# A minibinder against the glutamate loop of a Chitinimonas lipoprotein

A glutamate sits in a loop of the target, a lipoprotein from Chitinimonas, and forms an acidic patch with an aspartate two residues along. Beside it lie a short helical stretch and several strands, and an 87-residue minibinder is modelled across this surface. All structures and changes in binding described here come from computer prediction, with no laboratory measurement.

Target sequence: MKAAALIMMTLALTLAACGRDGSSYMNAKGAQRPEPVPEEKDADWRLYGQTPEFETKVSWASIGHKDRFGPPEYVYVWVWRKFAKDQEPPKGREYRNEFTRFALDCAKGSMASIAIERQDHEGERVKRSDVPGYQWEFDAVAKQTYMQDFFDQVCKIAREKAAVEGKDG

Starting binder: MLSLKKLYEVAKKLAEERGEKVEKYTVSLEKEIEPPPKVVTFYLSKGTRIKIRSVVDSDGEPLYVISFLDSKGVLLAQEIKTEEDLL

A model of the two together, with the target as the first chain:
């Protein structure tokens, strides 16, 4: 299962990156097709929490085992941090929006941050960075924390979605 | 990649934001991964640990995974920072 899914992702990357100049080397596993931040109309962003500095939303639609490249045993999810004002890093462009993708190992109670994308107040991409799968590090989630609550809810939603799909199919 | 001195400055600021002080740190390499990520763990005065894992992203750029851990080494929060964020 995992090996077959990985092989198909690798092949799709190679095929999707086909170029006229014989760029098969550029189509290697390093030439990735990153998982896009879900579009507003498709994401089902739901408020999870907020402070005076930012609100945190979770994409309900993104919750599931599907990823273009990652193992299907993990649950994936996008989280949106929307800031009340522009963030001005020491270097680089200001941004208003920060999207983080997580991989959750619901069986082991651990999670990894696997991608970040930042967008300005108009929604234009400022920066996108992805952690390659072989560098993902899963850390166990501390009990009785905000992170544990997030983890448990996302894993529950993924189980419920899988149960509906399996029983209806 | 950011130097240890710079990472210490980052950790010191993060500790101050939490009302803590950096007391000590350890450095390790994850030798099973190529190139091996450098991991620096800062131990703070109230028991929190700040683990900064220096990795290379898919575009070959430095990327820093910053984990806030409790005194038992279990995750409280995590953020990804770029070099631009930390300069």
């Amino acid at each position: 299962m995992k090996a077959a899914a990985l092989i198909m992702m690798t092949l799709a990357l190679t095929l999707a990156a086909c170029g006229r100049d014989g760029s098969s080397y550029m189509n290697a596993k390093g030439a990735q097709r990153p998982e896009p931040v879900p579009e507003e109309k498709d994401a089902d962003w739901r408020l999870y929490g907020q402070t005076p500095e930012f609100e945190t939303k979770v994409s309900w639609a993104s919750i599931g085992h599907k990823d273009r490249f990652g193992p299907p045993e993990y649950v994936y999810v996008w989280v949106w941090r929307k800031f009340a004002k522009d963030q001005e890093p020491p270097k680089g462009r200001e941004y208003r929006n920060e999207f983080t993708r997580f991989a959750l190992d619901c069986a082991k109670g651990s999670m990894a941050s696997i991608a970040i994308e930042r967008q300005d107040h108009e929604g234009e991409r400022v920066k996108r960075s992805d952690v390659p799968g072989y560098q993902w590090e899963f850390d166990a989630v501390a009990k009785q924390t905000y992170m544990q609550d997030f983890f448990d809810q996302v894993c529950k939603i993924a189980r419920e979605k899988a149960a509906v799909e399996g029983k209806d199919g | 990649m950011l130097s240890l001195k710079k990472l210490y400055e980052v950790a010191k600021k993060l500790a101050e934001e939490r009302g803590e002080k950096v007391e000590k740190y350890t450095v390790s390499l994850e030798k099973e991964i190529e190139p091996p990520p450098k991991v620096v763990t800062f131990y703070l005065s109230k028991g929190t640990r700040i683990k900064i894992r220096s990795v290379v992203d898919s575009d070959g750029e430095p990327l820093y995974v910053i984990s806030f851990l409790d005194s038992k080494g279990v995750l409280l929060a995590q953020e990804i920072k770029t070099e631009e964020d930390l300069l």

Each mutant is made from the best design so far, called the parent, and is compared with it. Replacements are always in the binder.

## The strands facing the acidic patch

With R53G, the binder is far less likely to bind, by the model. In the parent, R53 on strand 3 lies against target E137, forms a salt bridge with it and hydrogen-bonds to the backbone of target Q135. Glycine has no side chain to do any of this, which probably explains why the mutant cannot be placed reliably on the target.

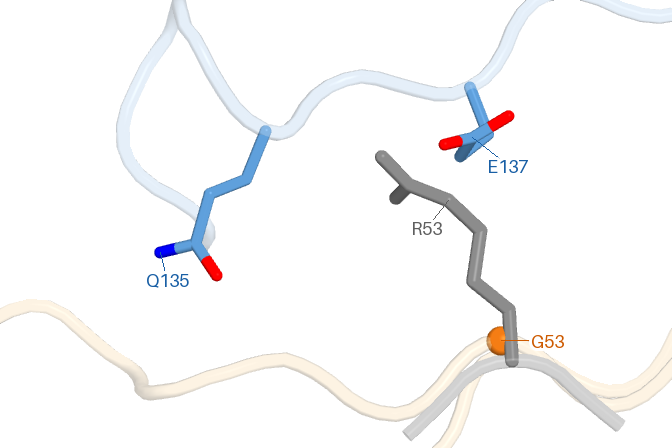
R53G beside target Q135 and E137, with the old side chain in gray, the new residue in orange and the target's residues in blue. These views use one predicted model apiece and draw its polar contacts as dashes; the text follows the consensus of the predictions, so the two can differ.

For R53D+S58D, the predicted effect is strongly negative, and again no dependable binding position emerges. Aspartate at 53 would face target E137 with the same charge. The second replacement alters the loop after strand 3, where S58 hydrogen-bonds to the backbone of target D130. This mutant cannot separate the two effects.

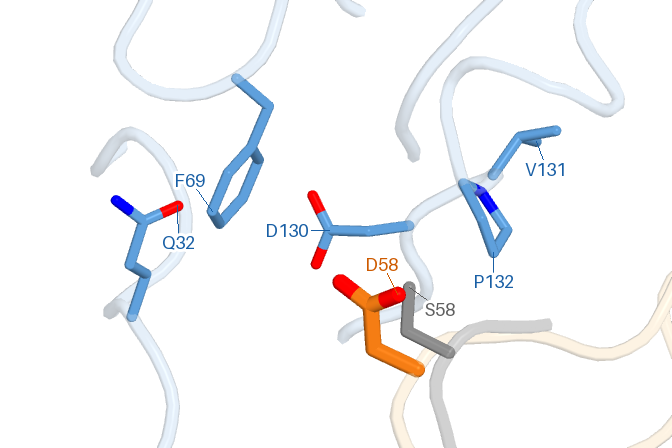
S58D in the double mutant, with target D130, V131 and P132 among the residues drawn.

S58D alone is predicted to bind more weakly. The backbone pairing with target D130 survives, but the serine's additional hydrogen bond gives way to one acid pressed against another, which likely repels. Binder V74 also loses touch with target V141. The milder drop suggests that R53D adds damage of its own to the double mutant.

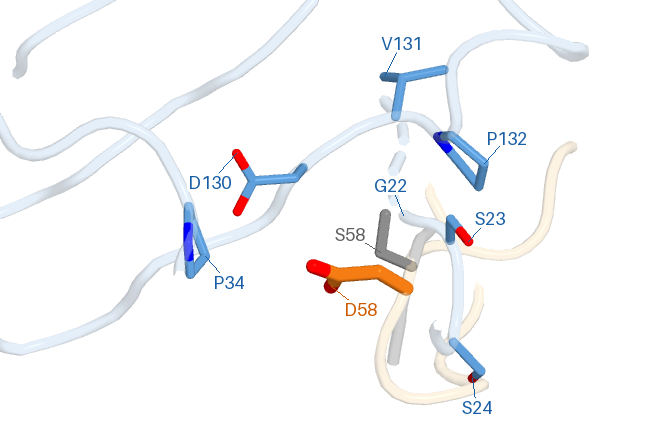
S58D alone, shown with target residues including D130, V131 and P132.

L75E+D85E makes binding less likely, by the model. L75, on strand 5, rests against target D139 and pairs its backbone with target A140 and A142. Glutamate loses that pairing and brings a negative charge up to D139. In the binder's tail, E85 keeps the salt bridge to target R118 and adds contact with target P89, so position 75 is the likelier source of the loss.

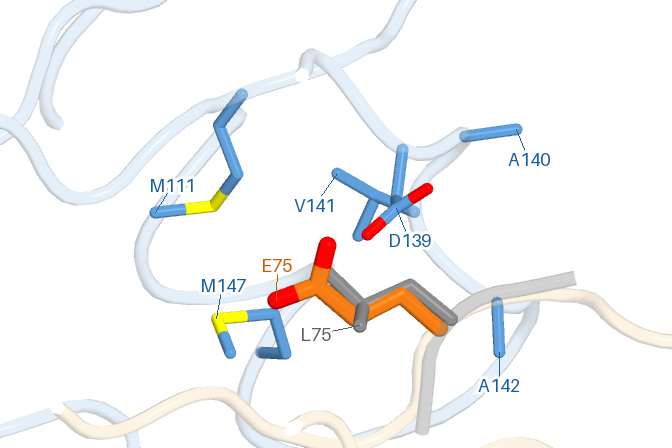
L75E with target M111, M147 and the stretch from D139 to A142.

The mutant R53N+Q78K is predicted to bind much more weakly. Asparagine hardly reaches target Q135 and E137, which the arginine holds. On strand 5, Q78 hydrogen-bonds to target S113 and D139; lysine trades these bonds for a salt bridge to D139 and a bond to the backbone of E137. The new charge pair looks suitable but does not rescue the mutant, and its own worth is unknown.

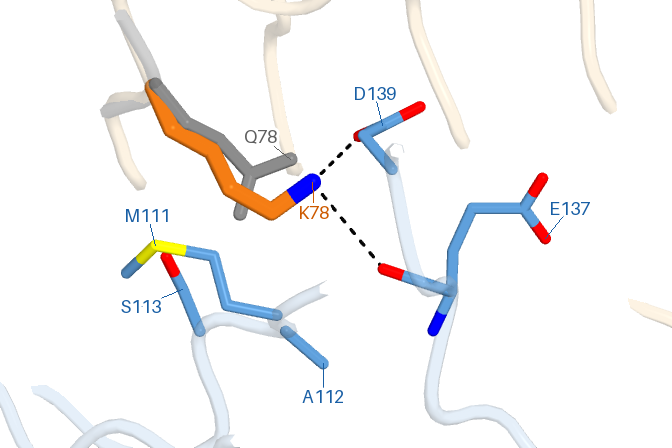
Q78K among target M111, A112, S113, E137 and D139.

## Nonpolar contacts and their surroundings

I33L+V56I leaves predicted binding about where it was. Leucine in the loop at 33 lies against target Y134 just as isoleucine does. Position 56, on strand 3, bonds to target Q135 through its backbone, which either residue can supply. The starting design remains the parent.

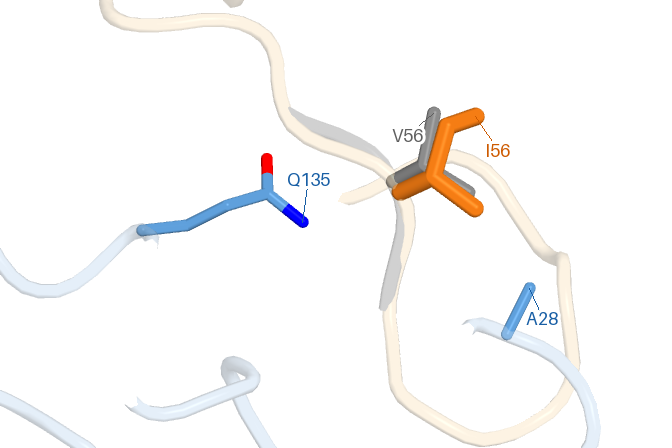
V56I with target A28 and Q135.

V55I+V65I is predicted to bind more tightly and becomes the parent. On strand 3, V55 contacts target Q135, and isoleucine, larger by one carbon, reaches target V131 as well. On strand 4, position 65 goes from no lasting contact to grazing the same valine. Fuller nonpolar packing around V131 is a plausible reason, though neither replacement is tested alone. Elsewhere, binder E79 gains a salt bridge to target R81 while nearing target E98, and binder S67 loses its hydrogen bond to target D139.

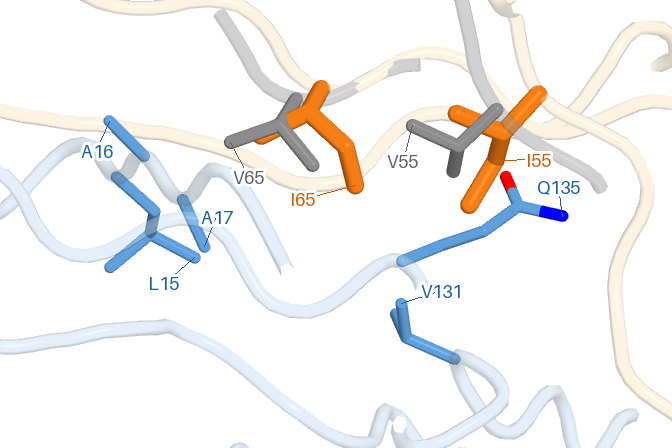
V55I+V65I with target V131, Q135 and the stretch from L15 to A17.

P35I+F68M has a large negative predicted effect. The loop residue P35 only brushes target Y134, and isoleucine makes no stable contact there; position 68, on strand 4, has none before or after. The contacts do not explain the result. Proline's rigidity or phenylalanine's bulk may matter to the binder's own fold.

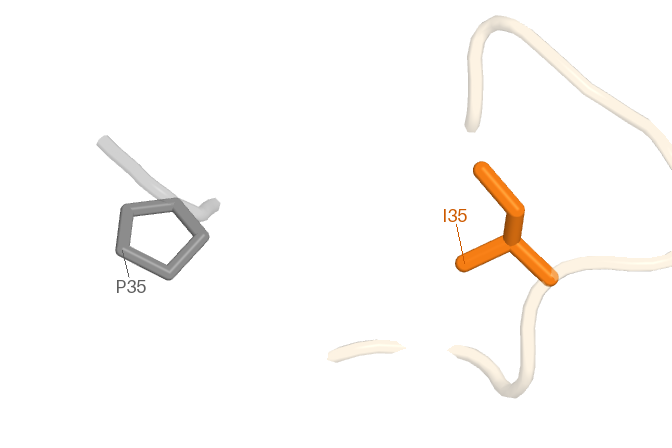
P35I, with the old binder laid onto the new pose and no target residue near enough to draw.

With L75P+E79D, both on strand 5, the design is less likely to bind, by the model. Proline still touches target D139, but it lacks a backbone amide hydrogen, and the pairing with target A140 and A142 disappears. The shorter acid at 79 loses the salt bridge to target R81. The binder also shifts, and its K51 no longer pairs with D139. Either replacement could be responsible.

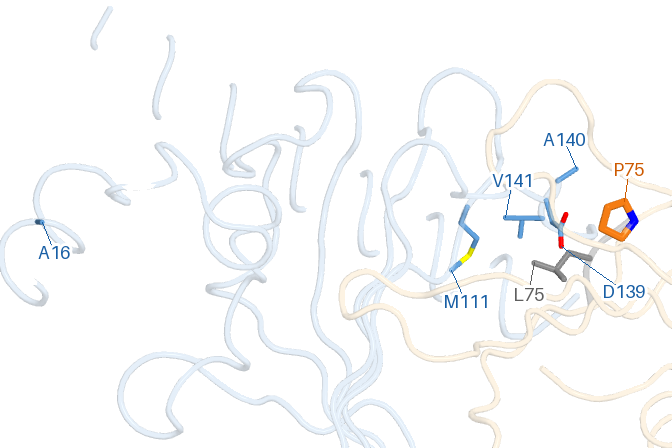
L75P near target M111, D139, A140 and V141.

I65Y weakens predicted binding. Where isoleucine just grazes target V131, tyrosine lies against target S113, V131 and E137 and hydrogen-bonds to the S113 backbone. However, binder V74 loses contact with target V141, and binder I80 with target A115. The ring may crowd the neighbouring strand 5, so that new contacts at one position cost packing at others.

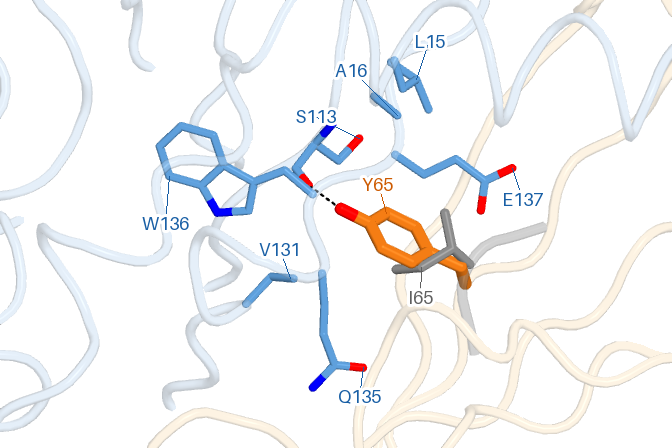
I65Y among target S113, V131, Q135, W136 and E137.

L63M+L76D is far less likely to bind, by the model, and yields no trustworthy arrangement of the complex. In the parent, L63 on strand 4 sits against target S129, while L76 on strand 5 lightly touches target A142, T145 and M147. A charge in that fairly nonpolar spot could be costly, but the methionine cannot be cleared of blame.

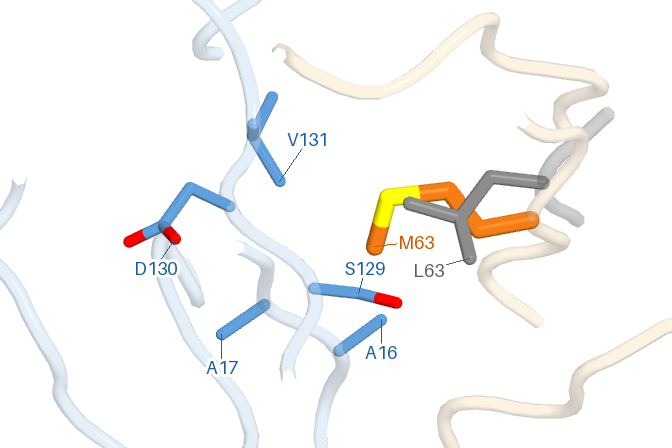
L63M with target A16, A17, S129, D130 and V131.

## Charged positions in the loops and on strand 3

For E84D, the predicted effect is neutral. This tail residue lies against target K91 and pairs with it backbone to backbone. Aspartate preserves both contacts, so the length of the acid seems to matter little. The parent keeps E84.

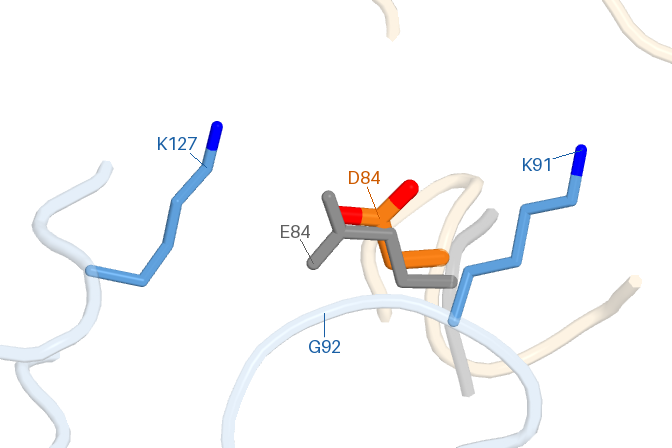
E84D beside target K91, G92 and K127.

K51E+R53D is predicted to bind more weakly. On strand 3, K51 forms salt bridges with target E137 and D139, and R53 with E137. Reversing both charges sets acids against acids and removes the bond to the backbone of target Q135, a likely cause of the loss. The drop is smaller than in the earlier mutants at 53. Binder I65, absent from those, now settles against target V131 and may cushion it.

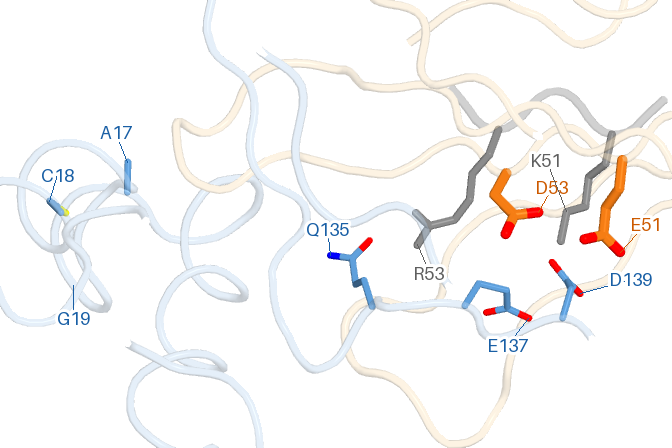
K51E+R53D with target residues including Q135, E137 and D139.

E30R+L63I is about as likely to bind as the parent, by the model, and is not kept. In its loop, E30 sits near the like charge of target E137; arginine removes that conflict but finds no regular partner. Isoleucine at 63 only skims target S129 and V131, where leucine rests on S129, and binder D57 gains packing against that serine. A gain and a loss may cancel, or both may be negligible.

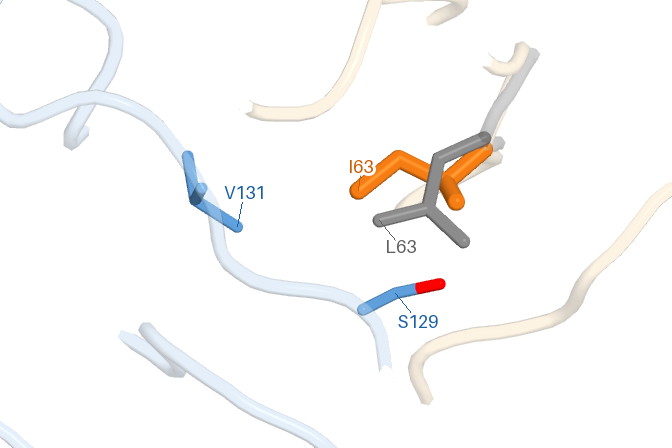
L63I next to target S129 and V131.

The predicted effect of D57E+L75I is strongly negative. Glutamate at 57, on strand 3, retains the hydrogen bond to target S129 and adds packing there. Isoleucine at 75 stays against target D139 and bonded to target A142, but loses the backbone bond to target A140. Branching close to the backbone may disturb the pairing. That alone does not explain the size of the drop, since the mutants carrying E75 or P75 lose more of the pairing and suffer less.

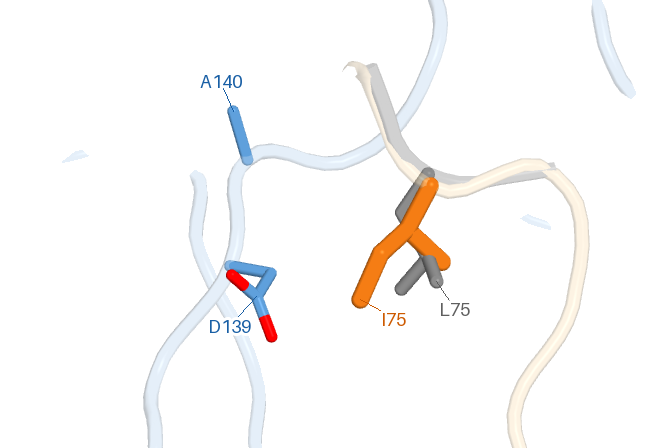
L75I with target D139 and A140, the old binder laid onto the new pose.

E30Q+A77S is more likely to bind, by the model, and both replacements pass into the parent. Glutamine has nearly the shape of glutamate without the charge, and it turns a like-charge approach to target E137 into a hydrogen bond. Position 77, on strand 5, makes only glancing contact with target M147 as either alanine or serine. The new bond, which arginine at 30 does not form, is the more evident explanation, although the serine may contribute.

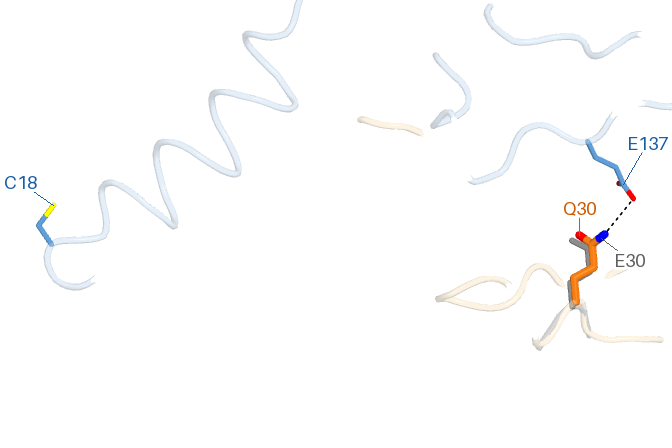
E30Q with target C18 and E137.

## Strand 5 and the tail

V74K is predicted to bind more tightly and is carried forward. Valine, on strand 5, contacts target A140, V141 and A142, whereas lysine keeps just the alanines and forms no salt bridge. The contacts offer no clear reason for the gain. Possibly the lysine's carbon chain packs well enough while its charge suits the solvent or the acidic patch nearby.

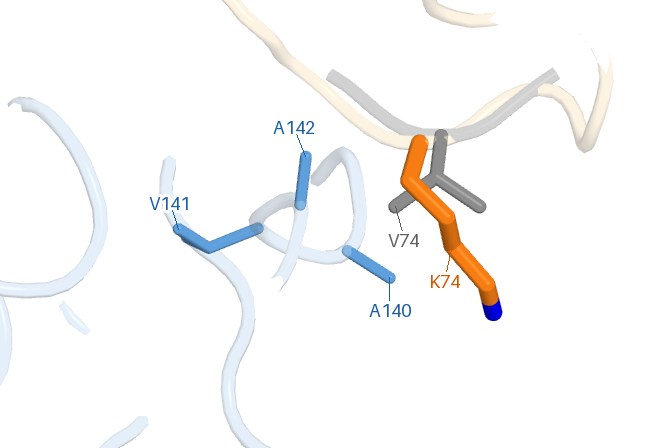
V74K alongside target A140, V141 and A142.

L76I+L87A makes no appreciable difference to predicted binding, and the parent stands. Isoleucine at 76 remains in light contact with target A142 and M147, though no longer with T145. At the binder's C terminus, alanine touches target K91 as leucine does, suggesting that a large side chain is unnecessary there.

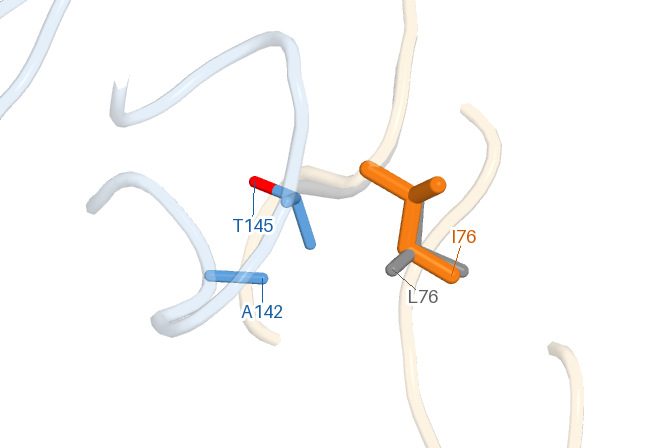
L76I near target A142 and T145.

## The whole interface

The best design is E30Q+V55I+V65I+V74K+A77S. By the model it is far more likely to bind than the starting binder, and its interface is predicted with confidence.

Final binder: MLSLKKLYEVAKKLAEERGEKVEKYTVSLQKEIEPPPKVVTFYLSKGTRIKIRSIVDSDGEPLYIISFLDSKGKLLSQEIKTEEDLL

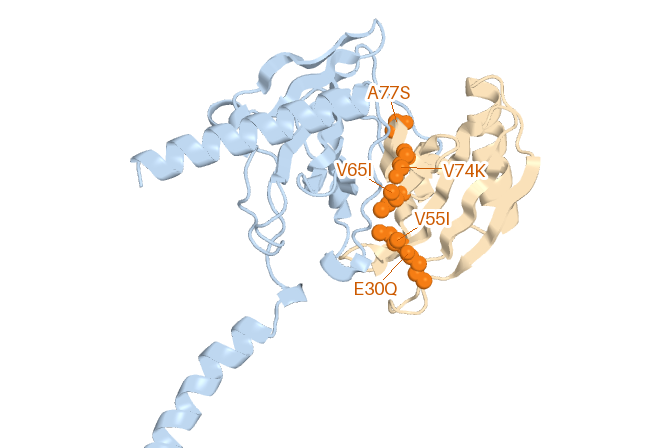
The final complex, with the target in pale blue, the binder in pale orange and the side chains that differ from the start as orange spheres.

The predictions favor a binder that meets target E137 and D139 with positive charges and hydrogen-bond donors. Binder K51 and R53 supply the salt bridges, and Q30, S67 and Q78 add neutral hydrogen bonds. Every mutant that gives up R53 is predicted to bind more weakly.

On either side, backbone bonds hold the modelled complex in register: binder V56 and S58 with target Q135 and D130, and binder L75 with target A140 and A142. Serine is preferred to aspartate at 58, and lysine to valine at 74. Leucine is the safest choice at 75, although its alternatives appear only in double mutants. Near target V131, the predictions favor medium-sized aliphatic side chains, with isoleucines at binder 55 and 65. The tail beside target K91 tolerates smaller residues at 84 and 87.

The predictions argue against acids facing target D130, E137 or D139, against tyrosine at binder 65, and against changes that disturb the backbone pairing at 75. They also counsel care with binder P35 and F68, and with a charge at 76: mutants involving these fare very poorly in the model even though the positions scarcely touch the target.